# A nanobody against the nucleoid-associated protein BGO68_06330

The target is BGO68_06330, a nucleoid-associated protein from Amoebophilaceae; the sequence used here may be just one domain of it. The site combines a helical surface, where acidic and polar side chains lie among hydrophobic ones, with a neighboring stretch of strand and loop. The binder is a 116-residue nanobody (VHH). All structures and binding effects described here are computed, and none has been measured.

Target sequence: MKDFMQMLSQVKEAQAKIQEVQQKVAQLQATGESGAGLVQVTVNGNKKILHIQIDPSIIQADEQQTLQDLIVAAVNMAMQRVDAKIKEMVQAHTAGVLGNLPVDLLL

Starting nanobody sequence: EVQLQASGGGLVQAGGSLRLSCAASRSISDFLFMGWYRQAPGKQRELVASIFKDGRTNYPDSVKGRFAISRDNAENTVYLQMNSLKPEDTAVYYCNTQDSLGKEFWGQGTQVTVSS

Structure prediction before any mutation:
Amino acid sequence: MKDFMQMLSQVKEAQAKIQEVQQKVAQLQATGESGAGLVQVTVNGNKKILHIQIDPSIIQADEQQTLQDLIVAAVNMAMQRVDAKIKEMVQAHTAGVLGNLPVDLLL
Amino acid sequence: EVQLQASGGGLVQAGGSLRLSCAASRSISDFLFMGWYRQAPGKQRELVASIFKDGRTNYPDSVKGRFAISRDNAENTVYLQMNSLKPEDTAVYYCNTQDSLGKEFWGQGTQVTVSS
């Protein structure tokens, strides 16, 4: 009984820590840019795109392929940057408690 | 992996000209764009020229009409022709490129010093 209750307490503590980390991840943001700033994209830790800013100079019908390529690059850069922030934050908040759990399983 | 080698910097009198080169370790025709940036001490890095895959160029007002970017796909090299140089153009100049995955590649800087 005592060993079972101690195990349940450890599981509850780990679940509370995971929820704390998930809440902090959702608040993270990162911005990617392309074309030297002509396109800027902001994402959060839940991989949602929050904002896209496009310089009006690239919004023309004969520049459609260039604009599309710049959007793809800015989104990918933003996603890579937020991934780096998530990994750093999860490692800082879970060292010694969650062991070597894969970051992707927490998200 | 892409290696970029910037060169051609030096000391020049105001009103003079310099030509910078940025040689790439692989074909430059595959990049979304290539750009030149500069950074003076204590200031943020700023774009001074870019050339897109389709050949379009872009310049900020501070250098428009004085700087010209061009490329030579056969030599995998991008050039920055700088004319009518001013002391405020003094900076370390960097070239860069970006692929469609958003990854940036930067060359080492080359110093440009414009004396009055």
């Amino acid at each position: 009984m005592k060993d079972f209750m101690q195990m349940l307490s450890q599981v509850k503590e780990a679940q509370a820590k995971i929820q704390e980390v998930q809440q902090k991840v959702a608040q993270l943001q990162a911005t990617g840019e392309s074309g030297a700033g002509l396109v800027q994209v902001t994402v959060n830790g839940n991989k949602k795109i929050l904002h896209i800013q496009i310089d009006p100079s690239i919004i023309q019908a004969d520049e459609q392929q260039t604009l599309q390529d710049l959007i793809v690059a800015a989104v990918n850069m933003a996603m890579q940057r937020v991934d780096a922030k998530i990994k750093e934050m999860v490692q800082a908040h879970t060292a010694g408690v969650l062991g070597n759990l894969p970051v992707d399983l927490l998200l | 992996e892409v290696q970029l080698q910037a060169s051609g910097g030096g000391l020049v009198q105001a009103g003079g000209s310099l030509r910078l080169s940025c040689a790439a370790s692989r074909s430059i025709s595959d990049f979304l764009f290539m750009g030149w940036y500069r950074q003076a001490p204590g200031k943020q890095r700023e774009l001074v020229a870019s050339i897109f895959k389709d050949g379009r160029t872009n310049y900020p007002d501070s250098v428009k009409g004085r700087f010209a970017i061009s490329r030579d796909n056969a030599e995998n090299t991008v050039y920055l022709q700088m004319n009518s140089l001013k002391p405020e153009d003094t900076a370390v100049y960097y070239c860069n490129t970006q692929d469609s995955l958003g990854k940036e590649f930067w060359g080492q800087g080359t110093q440009v010093t414009v004396s009055s």

Residues are numbered sequentially along each chain, without an antibody numbering scheme. In the starting model, the nanobody's CDR1 rests Leu32 against target Asp69 and Phe33 against Gly35, while framework Leu47 meets Ala36. In CDR2, Phe52 lies on the target's Gly35, Leu38 and Leu70, Asp54 hydrogen-bonds to Thr66, and Arg56 forms a salt bridge with Glu63. In CDR3, Gln98 reaches target Ser34 and the Glu33 backbone, the Ser100 backbone hydrogen-bonds to Asn76, and Glu104 leans on Met77.

Each candidate changes the nanobody and is compared with the running best, which is initially the starting design.

## CDR3 and CDR1 along the helix and loop

The first candidate, L101Y in CDR3, is predicted to bind about as tightly as the start. Leu101 only grazes the target's Ala73, Asn76 and Met77. With tyrosine there is a backbone hydrogen bond to target Gln80, and nanobody Phe33 picks up Ala36. A backbone bond needs no particular side chain, so the ring itself seems to add little. The change is dropped.

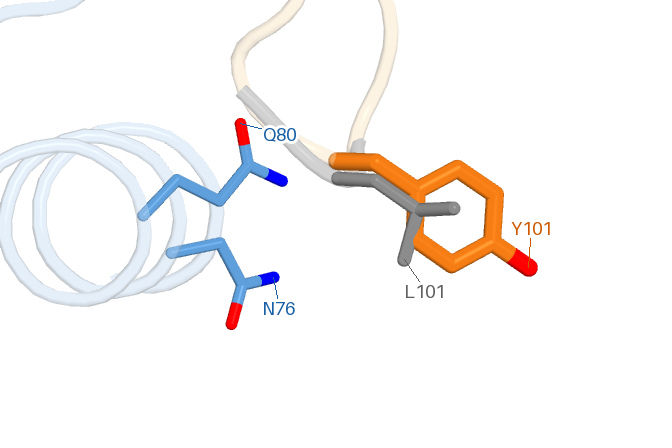
L101Y near target Asn76 and Gln80, with the old side chain in gray, the new one in orange and target residues in blue. Each close-up shows one of several predicted models, with close polar atoms joined by dashes; the discussion ignores those that don't recur across predictions.

For F33Y in CDR1, the predicted effect is neutral. The ring already lies against target Gly35, and as tyrosine it also covers Ala36. Elsewhere, nanobody Leu32 gains contact with Leu70, and Arg56 with Ile58. These additions bring no clear benefit, which suggests that either aromatic ring can serve against this small-residue loop. Phe33 stays.

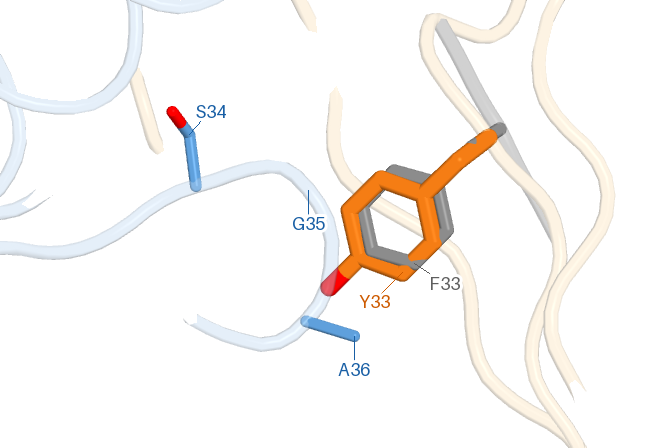
F33Y beside target Ser34, Gly35 and Ala36.

S100L in CDR3 is predicted to stabilize the complex. Serine offers only its backbone hydrogen bond to target Asn76; leucine keeps that bond and lays its side chain against Asp69 and Val72. In CDR2, Asp54 also settles against target Glu63 and Thr66, and Arg56 against Ile58. The likely gain comes from covering a nonpolar patch of helix that serine is too short to reach. This candidate becomes the running best.

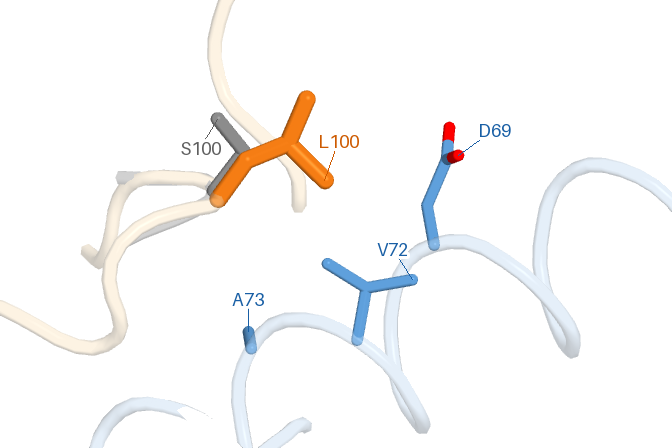
S100L with target Asp69, Val72 and Ala73.

## CDR2 and CDR1 around target Leu38, Glu63 and Leu70

F52L in CDR2 is favored by the calculation. In the running best, Phe52 touches the target's Gly35, Leu38, Ile58 and Leu70, whereas leucine keeps only Leu38 and Leu70. The shorter reach does not explain the improvement. Leucine may simply sit comfortably against the target's own leucines, with the outer contacts mattering little. F52L is carried forward alongside S100L.

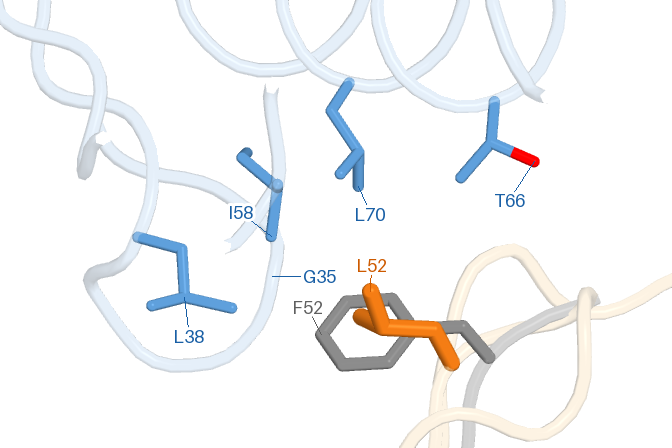
F52L among target Gly35, Leu38, Ile58, Thr66 and Leu70.

The next candidate pairs L32V in CDR1 with D54S in CDR2 and is predicted to bind more tightly. Valine keeps leucine's contact with target Asp69 and adds Leu70. Asp54 hydrogen-bonds to target Thr66 but holds its negative charge close to Glu63; neutral serine hydrogen-bonds to both. Nanobody Lys53 gains a salt bridge with Asp69, and Gln98 a hydrogen bond to the Gly35 backbone, while Leu47 leaves Ala36 and Arg56 leaves Gln60.

Relief of charge repulsion is a plausible cause, as is a better fit at position 32, but the pairing leaves the credit undivided. Both changes join the running best.

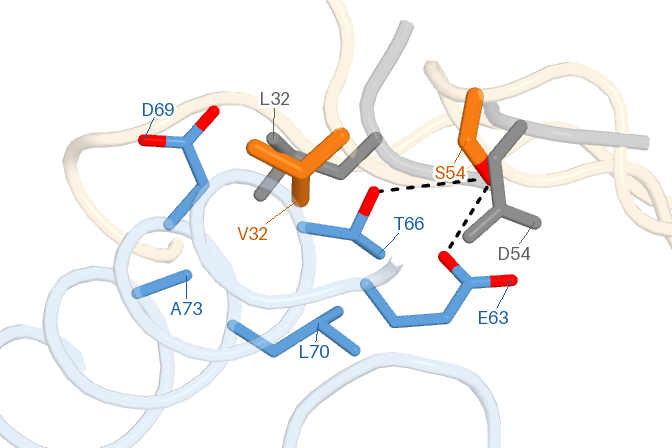
D54S and L32V with target Glu63, Thr66, Asp69, Leu70 and Ala73.

Combining V32I in CDR1 with L101G in CDR3 leaves predicted binding about the same. Isoleucine meets target Asp69 and Leu70 just as valine does, and glycine preserves the backbone hydrogen bond to Gln80 that Leu101 makes in the running best. Nanobody Lys53 loses its salt bridge with Asp69, and Ser54 its bond to Thr66, at no evident net cost. Neither change is kept.

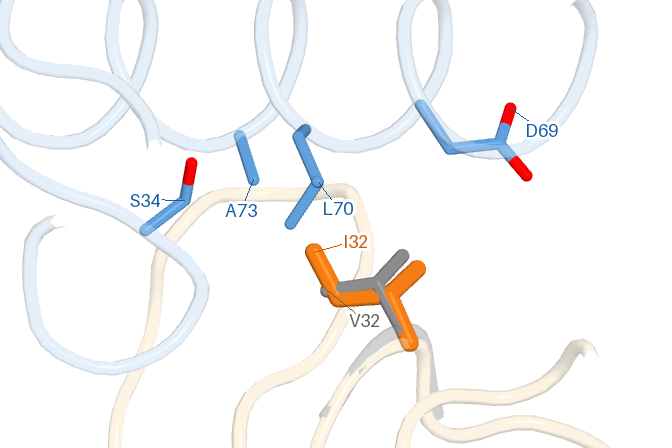
V32I near target Ser34, Asp69, Leu70 and Ala73.

## CDR3 on the helix from target Asp69 to Gln80

L101G on its own is neither favored nor disfavored by the calculation. The backbone bond to target Gln80 survives removal of the whole side chain. Together with the tyrosine result, this suggests that position 101 contributes through its main chain. The running best retains Leu101.

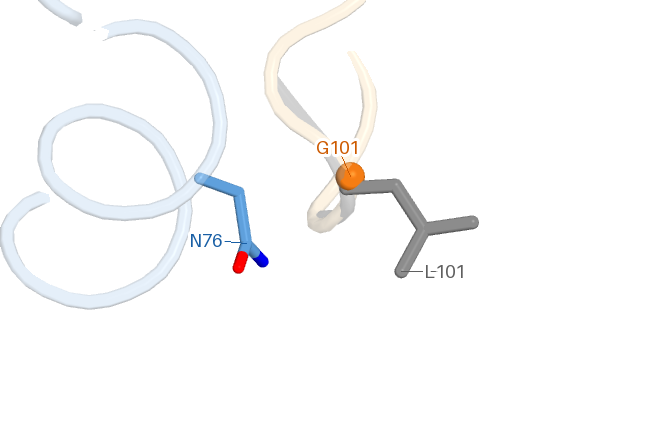
L101G beside target Asn76.

D99Y with L100F, both in CDR3, is predicted to destabilize the complex. Position 99 only brushes target Ala73, whether it is aspartate or tyrosine. Phe100 gives up leucine's close contact with Asp69 and Val72 and the backbone bond to Asn76, merely skimming Val72, Ala73 and Asn76. Nanobody Ser54 also loses its bond to Thr66. A rigid ring may fit this helix surface less well than leucine, although Tyr99 could share the blame. The pair is set aside.

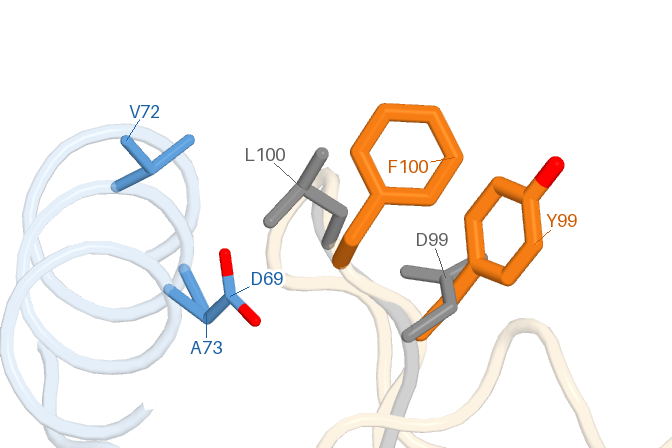
L100F and D99Y with target Asp69, Val72 and Ala73.

For L100F with G102I, the predicted effect is strongly negative. The calculation finds no reliable placement for the nanobody, so no new contacts can be described. In the running best, Leu100 lies on target Asp69 and Val72, and Gly102 sits lightly against Ala73, Asn76 and Met77. The preceding candidate also has Phe100 and suffers less, which casts suspicion on Ile102. A branched side chain could crowd the helix or disturb a loop shape that glycine permits. Neither change is adopted.

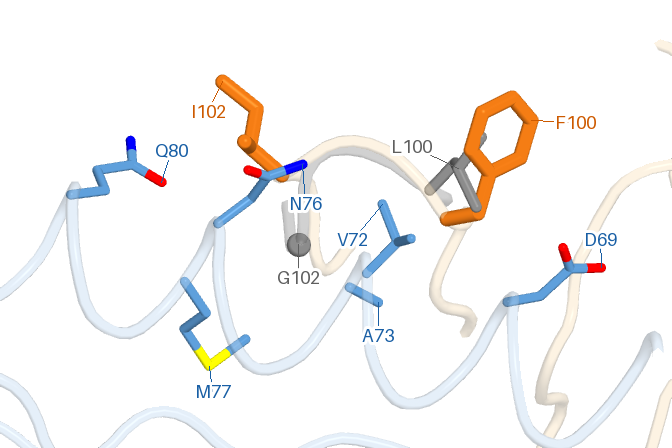
L100F and G102I with target Asp69, Val72, Ala73, Asn76, Met77 and Gln80.

The CDR3 pair L100Y and E104D is predicted to bind more weakly. Tyr100 retains the backbone bond to target Asn76 but loses leucine's side-chain contacts with Asp69 and Val72. Asp104, a carbon shorter than glutamate, hardly reaches Met77. Either loss could matter, though a second aromatic residue failing to settle on Val72 supports a preference for leucine at 100. The running best is unchanged.

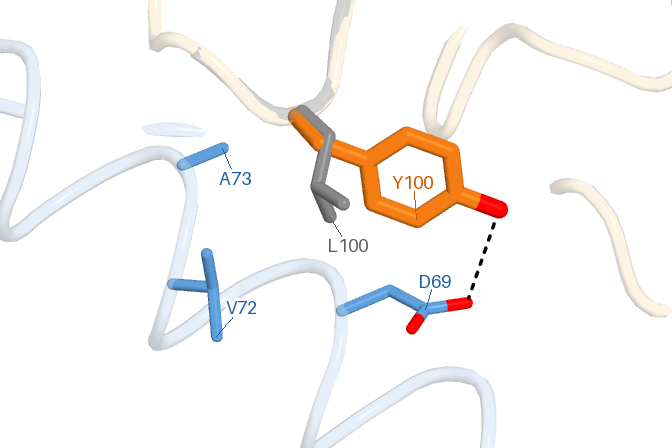
L100Y against target Asp69, Val72 and Ala73.

## CDR2 and CDR3 across the site

K53Y in CDR2 with G102S in CDR3 is strongly disfavored by the calculation. No dependable bound arrangement emerges. Tyrosine cannot supply the charge that pairs Lys53 with target Asp69, and serine adds a side chain where Gly102 approaches Ala73, Asn76 and Met77. Since the salt bridge has already disappeared once without a net penalty, position 102 is the likelier cause, though the bulk of Tyr53 cannot be excluded. Both changes are discarded.

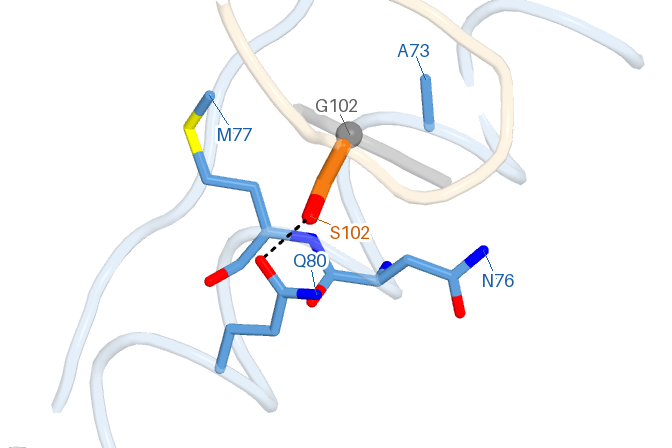
G102S near target Ala73, Asn76, Met77 and Gln80.

L52Y in CDR2 with L101E in CDR3 has little predicted effect. Leu52 now rests on target Leu38 and Thr66, and tyrosine keeps these while adding Leu70. Glu101 maintains the backbone bond to Gln80. Elsewhere, nanobody Val32 loses Leu70, Lys53 loses its salt bridge with Asp69, and Ser54 loses its bond to Glu63. Position 52 can evidently hold a ring in this setting, so the earlier gain from leucine is unlikely to reflect a strict size limit. The pair is not retained.

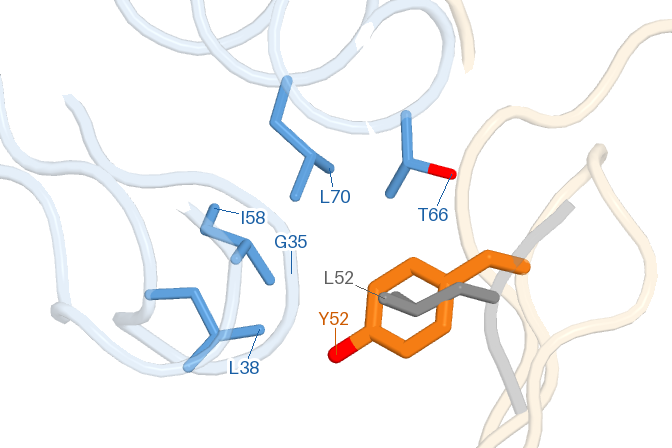
L52Y among target Gly35, Leu38, Ile58, Thr66 and Leu70.

S54R in CDR2 with G102F in CDR3 is predicted to destabilize the complex greatly. The model cannot position the nanobody with any certainty. Arginine might complement target Glu63 in charge, but it is far longer than the serine that hydrogen-bonds to Glu63 and Thr66. Phenylalanine, meanwhile, puts a large ring where Gly102 skirts the helix. The recurring change at 102 makes it hard to judge arginine itself, and the candidate is dropped.

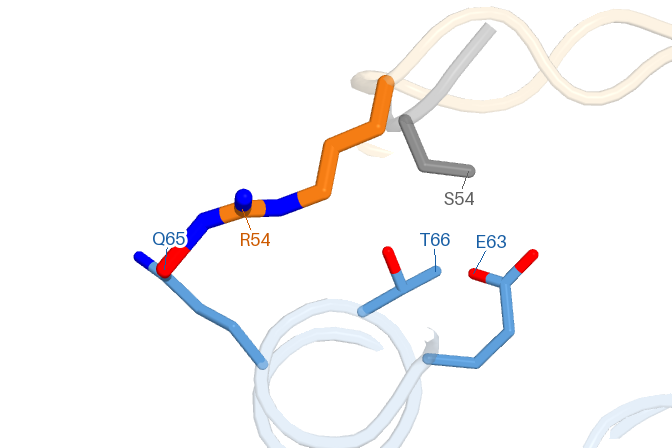
S54R with target Glu63, Gln65 and Thr66.

K53S in CDR2 is predicted to bind about as well as the running best. The salt bridge to target Asp69 goes, and Ser53 hydrogen-bonds to Thr66 while neighboring Ser54 loses its own bond to that residue. The Thr66 bond thus passes from one serine to the other, and the salt bridge appears dispensable, as those exposed to water often are. Lys53 stays.

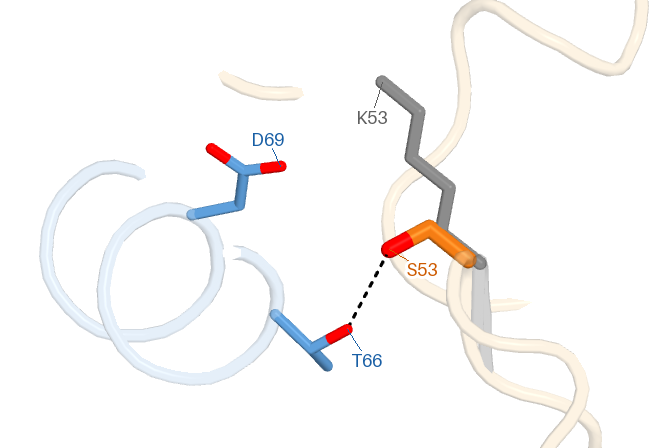
K53S beside target Thr66 and Asp69.

L100K with G102E, both in CDR3, has a large negative predicted effect. Lys100 preserves leucine's contacts with target Asp69 and Val72 and the backbone bond to Asn76. It also forms a salt bridge with Asp69, while nanobody Lys53 loses its own and Ser54 loses its bond to Thr66. Glu102 finds no lasting partner on the target, giving up glycine's light contact with the helix. With position 100 still well engaged, replacing Gly102 is again the likelier problem, though it is not isolated. Neither change is carried forward.

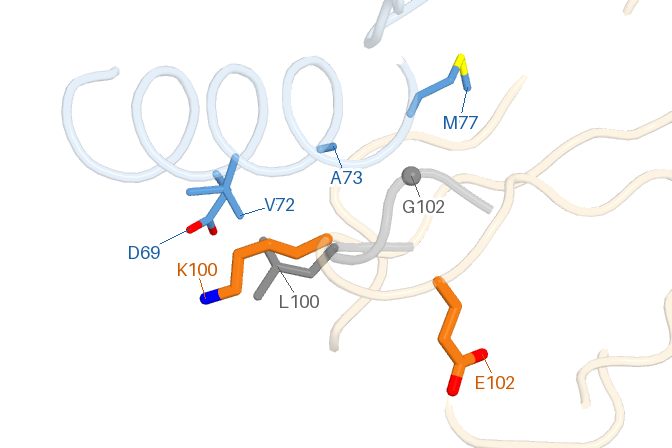
L100K and G102E with target Asp69, Val72, Ala73 and Met77.

## CDR1 and the far end of CDR3

V32I alone in CDR1 is predicted to leave the stability of the complex about the same. Isoleucine keeps valine's contacts with target Asp69 and Leu70 and extends to Ala73. Nanobody Lys53 loses its salt bridge with Asp69, and Ser54 its bond to Glu63. The extra carbon seems to be accommodated without net benefit, so Val32 remains.

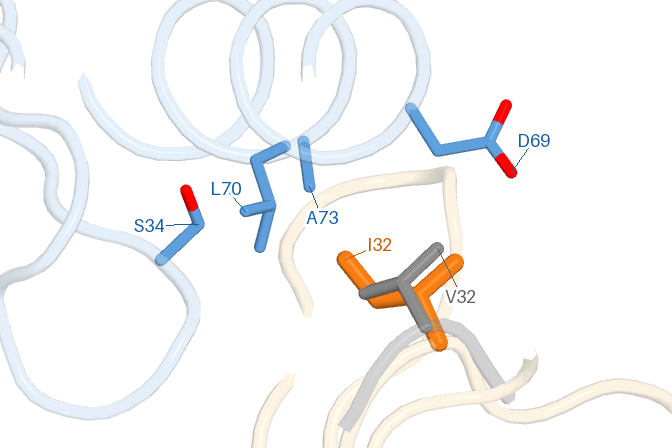
V32I with target Ser34, Asp69, Leu70 and Ala73.

For K103N with E104A in CDR3, the calculation shows no clear preference. Lys103 only just reaches target Gln80, whereas asparagine hydrogen-bonds to it. Alanine gives up the contact of Glu104 with Met77, and the salt bridge from nanobody Lys53 to Asp69 is lost. The gain and losses may cancel, or all may be minor. The running best stands.

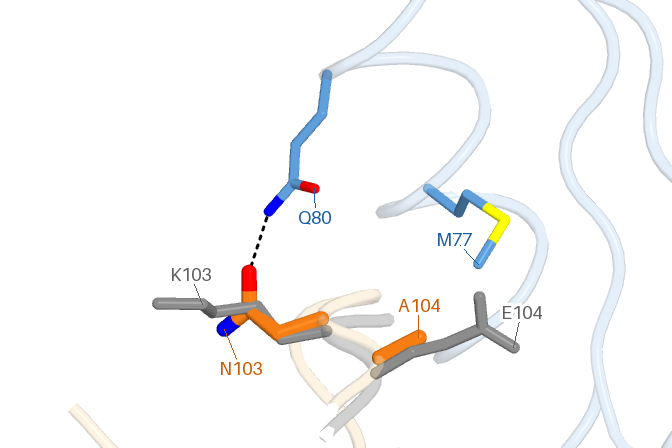
K103N and E104A near target Met77 and Gln80.

## What this target wants from a binder

The best design carries L32V, F52L, D54S and S100L. It is predicted to bind much more tightly than the start, and its modelled interface is moderately confident.

Final nanobody sequence: EVQLQASGGGLVQAGGSLRLSCAASRSISDFVFMGWYRQAPGKQRELVASILKSGRTNYPDSVKGRFAISRDNAENTVYLQMNSLKPEDTAVYYCNTQDLLGKEFWGQGTQVTVSS

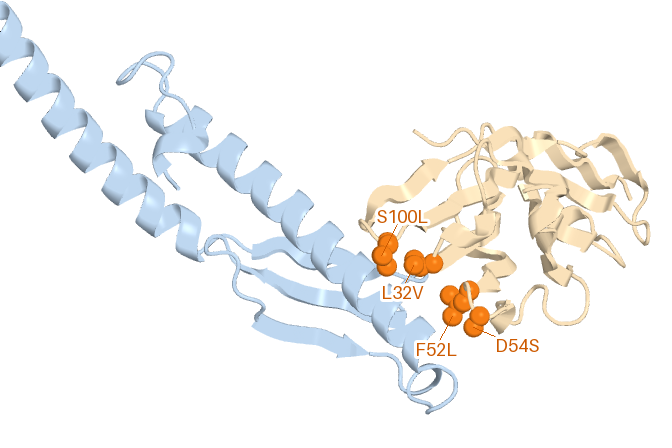
The whole final complex, with the target in pale blue, the nanobody in pale orange and side chains that differ from the start as orange spheres.

The predictions favor aliphatic side chains at the center of the site. Nanobody Leu100 covers target Asp69 and Val72 while its backbone bonds to Asn76, and Leu52 sits against Leu38 and Thr66. Each improves predicted binding as a single change. Valine or isoleucine serves at position 32 against target Asp69 and Leu70. Beside target Glu63 and Thr66, the favored design has a small, neutral hydrogen-bonding residue, Ser54, although its benefit is seen only together with Val32.

On the strand and loop, nanobody Gln98 bonds to the backbone of target Glu33 and Gly35, and an aromatic residue at 33 covers Gly35 and Ala36. Arg56 meets target Ser57. Neither Gln98 nor Arg56 is varied, so their importance is untested. Position 101 tolerates very different side chains because it reaches target Gln80 through its backbone, and the Lys53 salt bridge and the Glu104 contact with Met77 both look optional.

The predictions argue for avoiding aromatic rings at 100 and probably a negative charge at 54. Above all, they favor keeping Gly102: every candidate that replaces it, even with serine, is predicted to bind far more weakly, though each also carries a second change.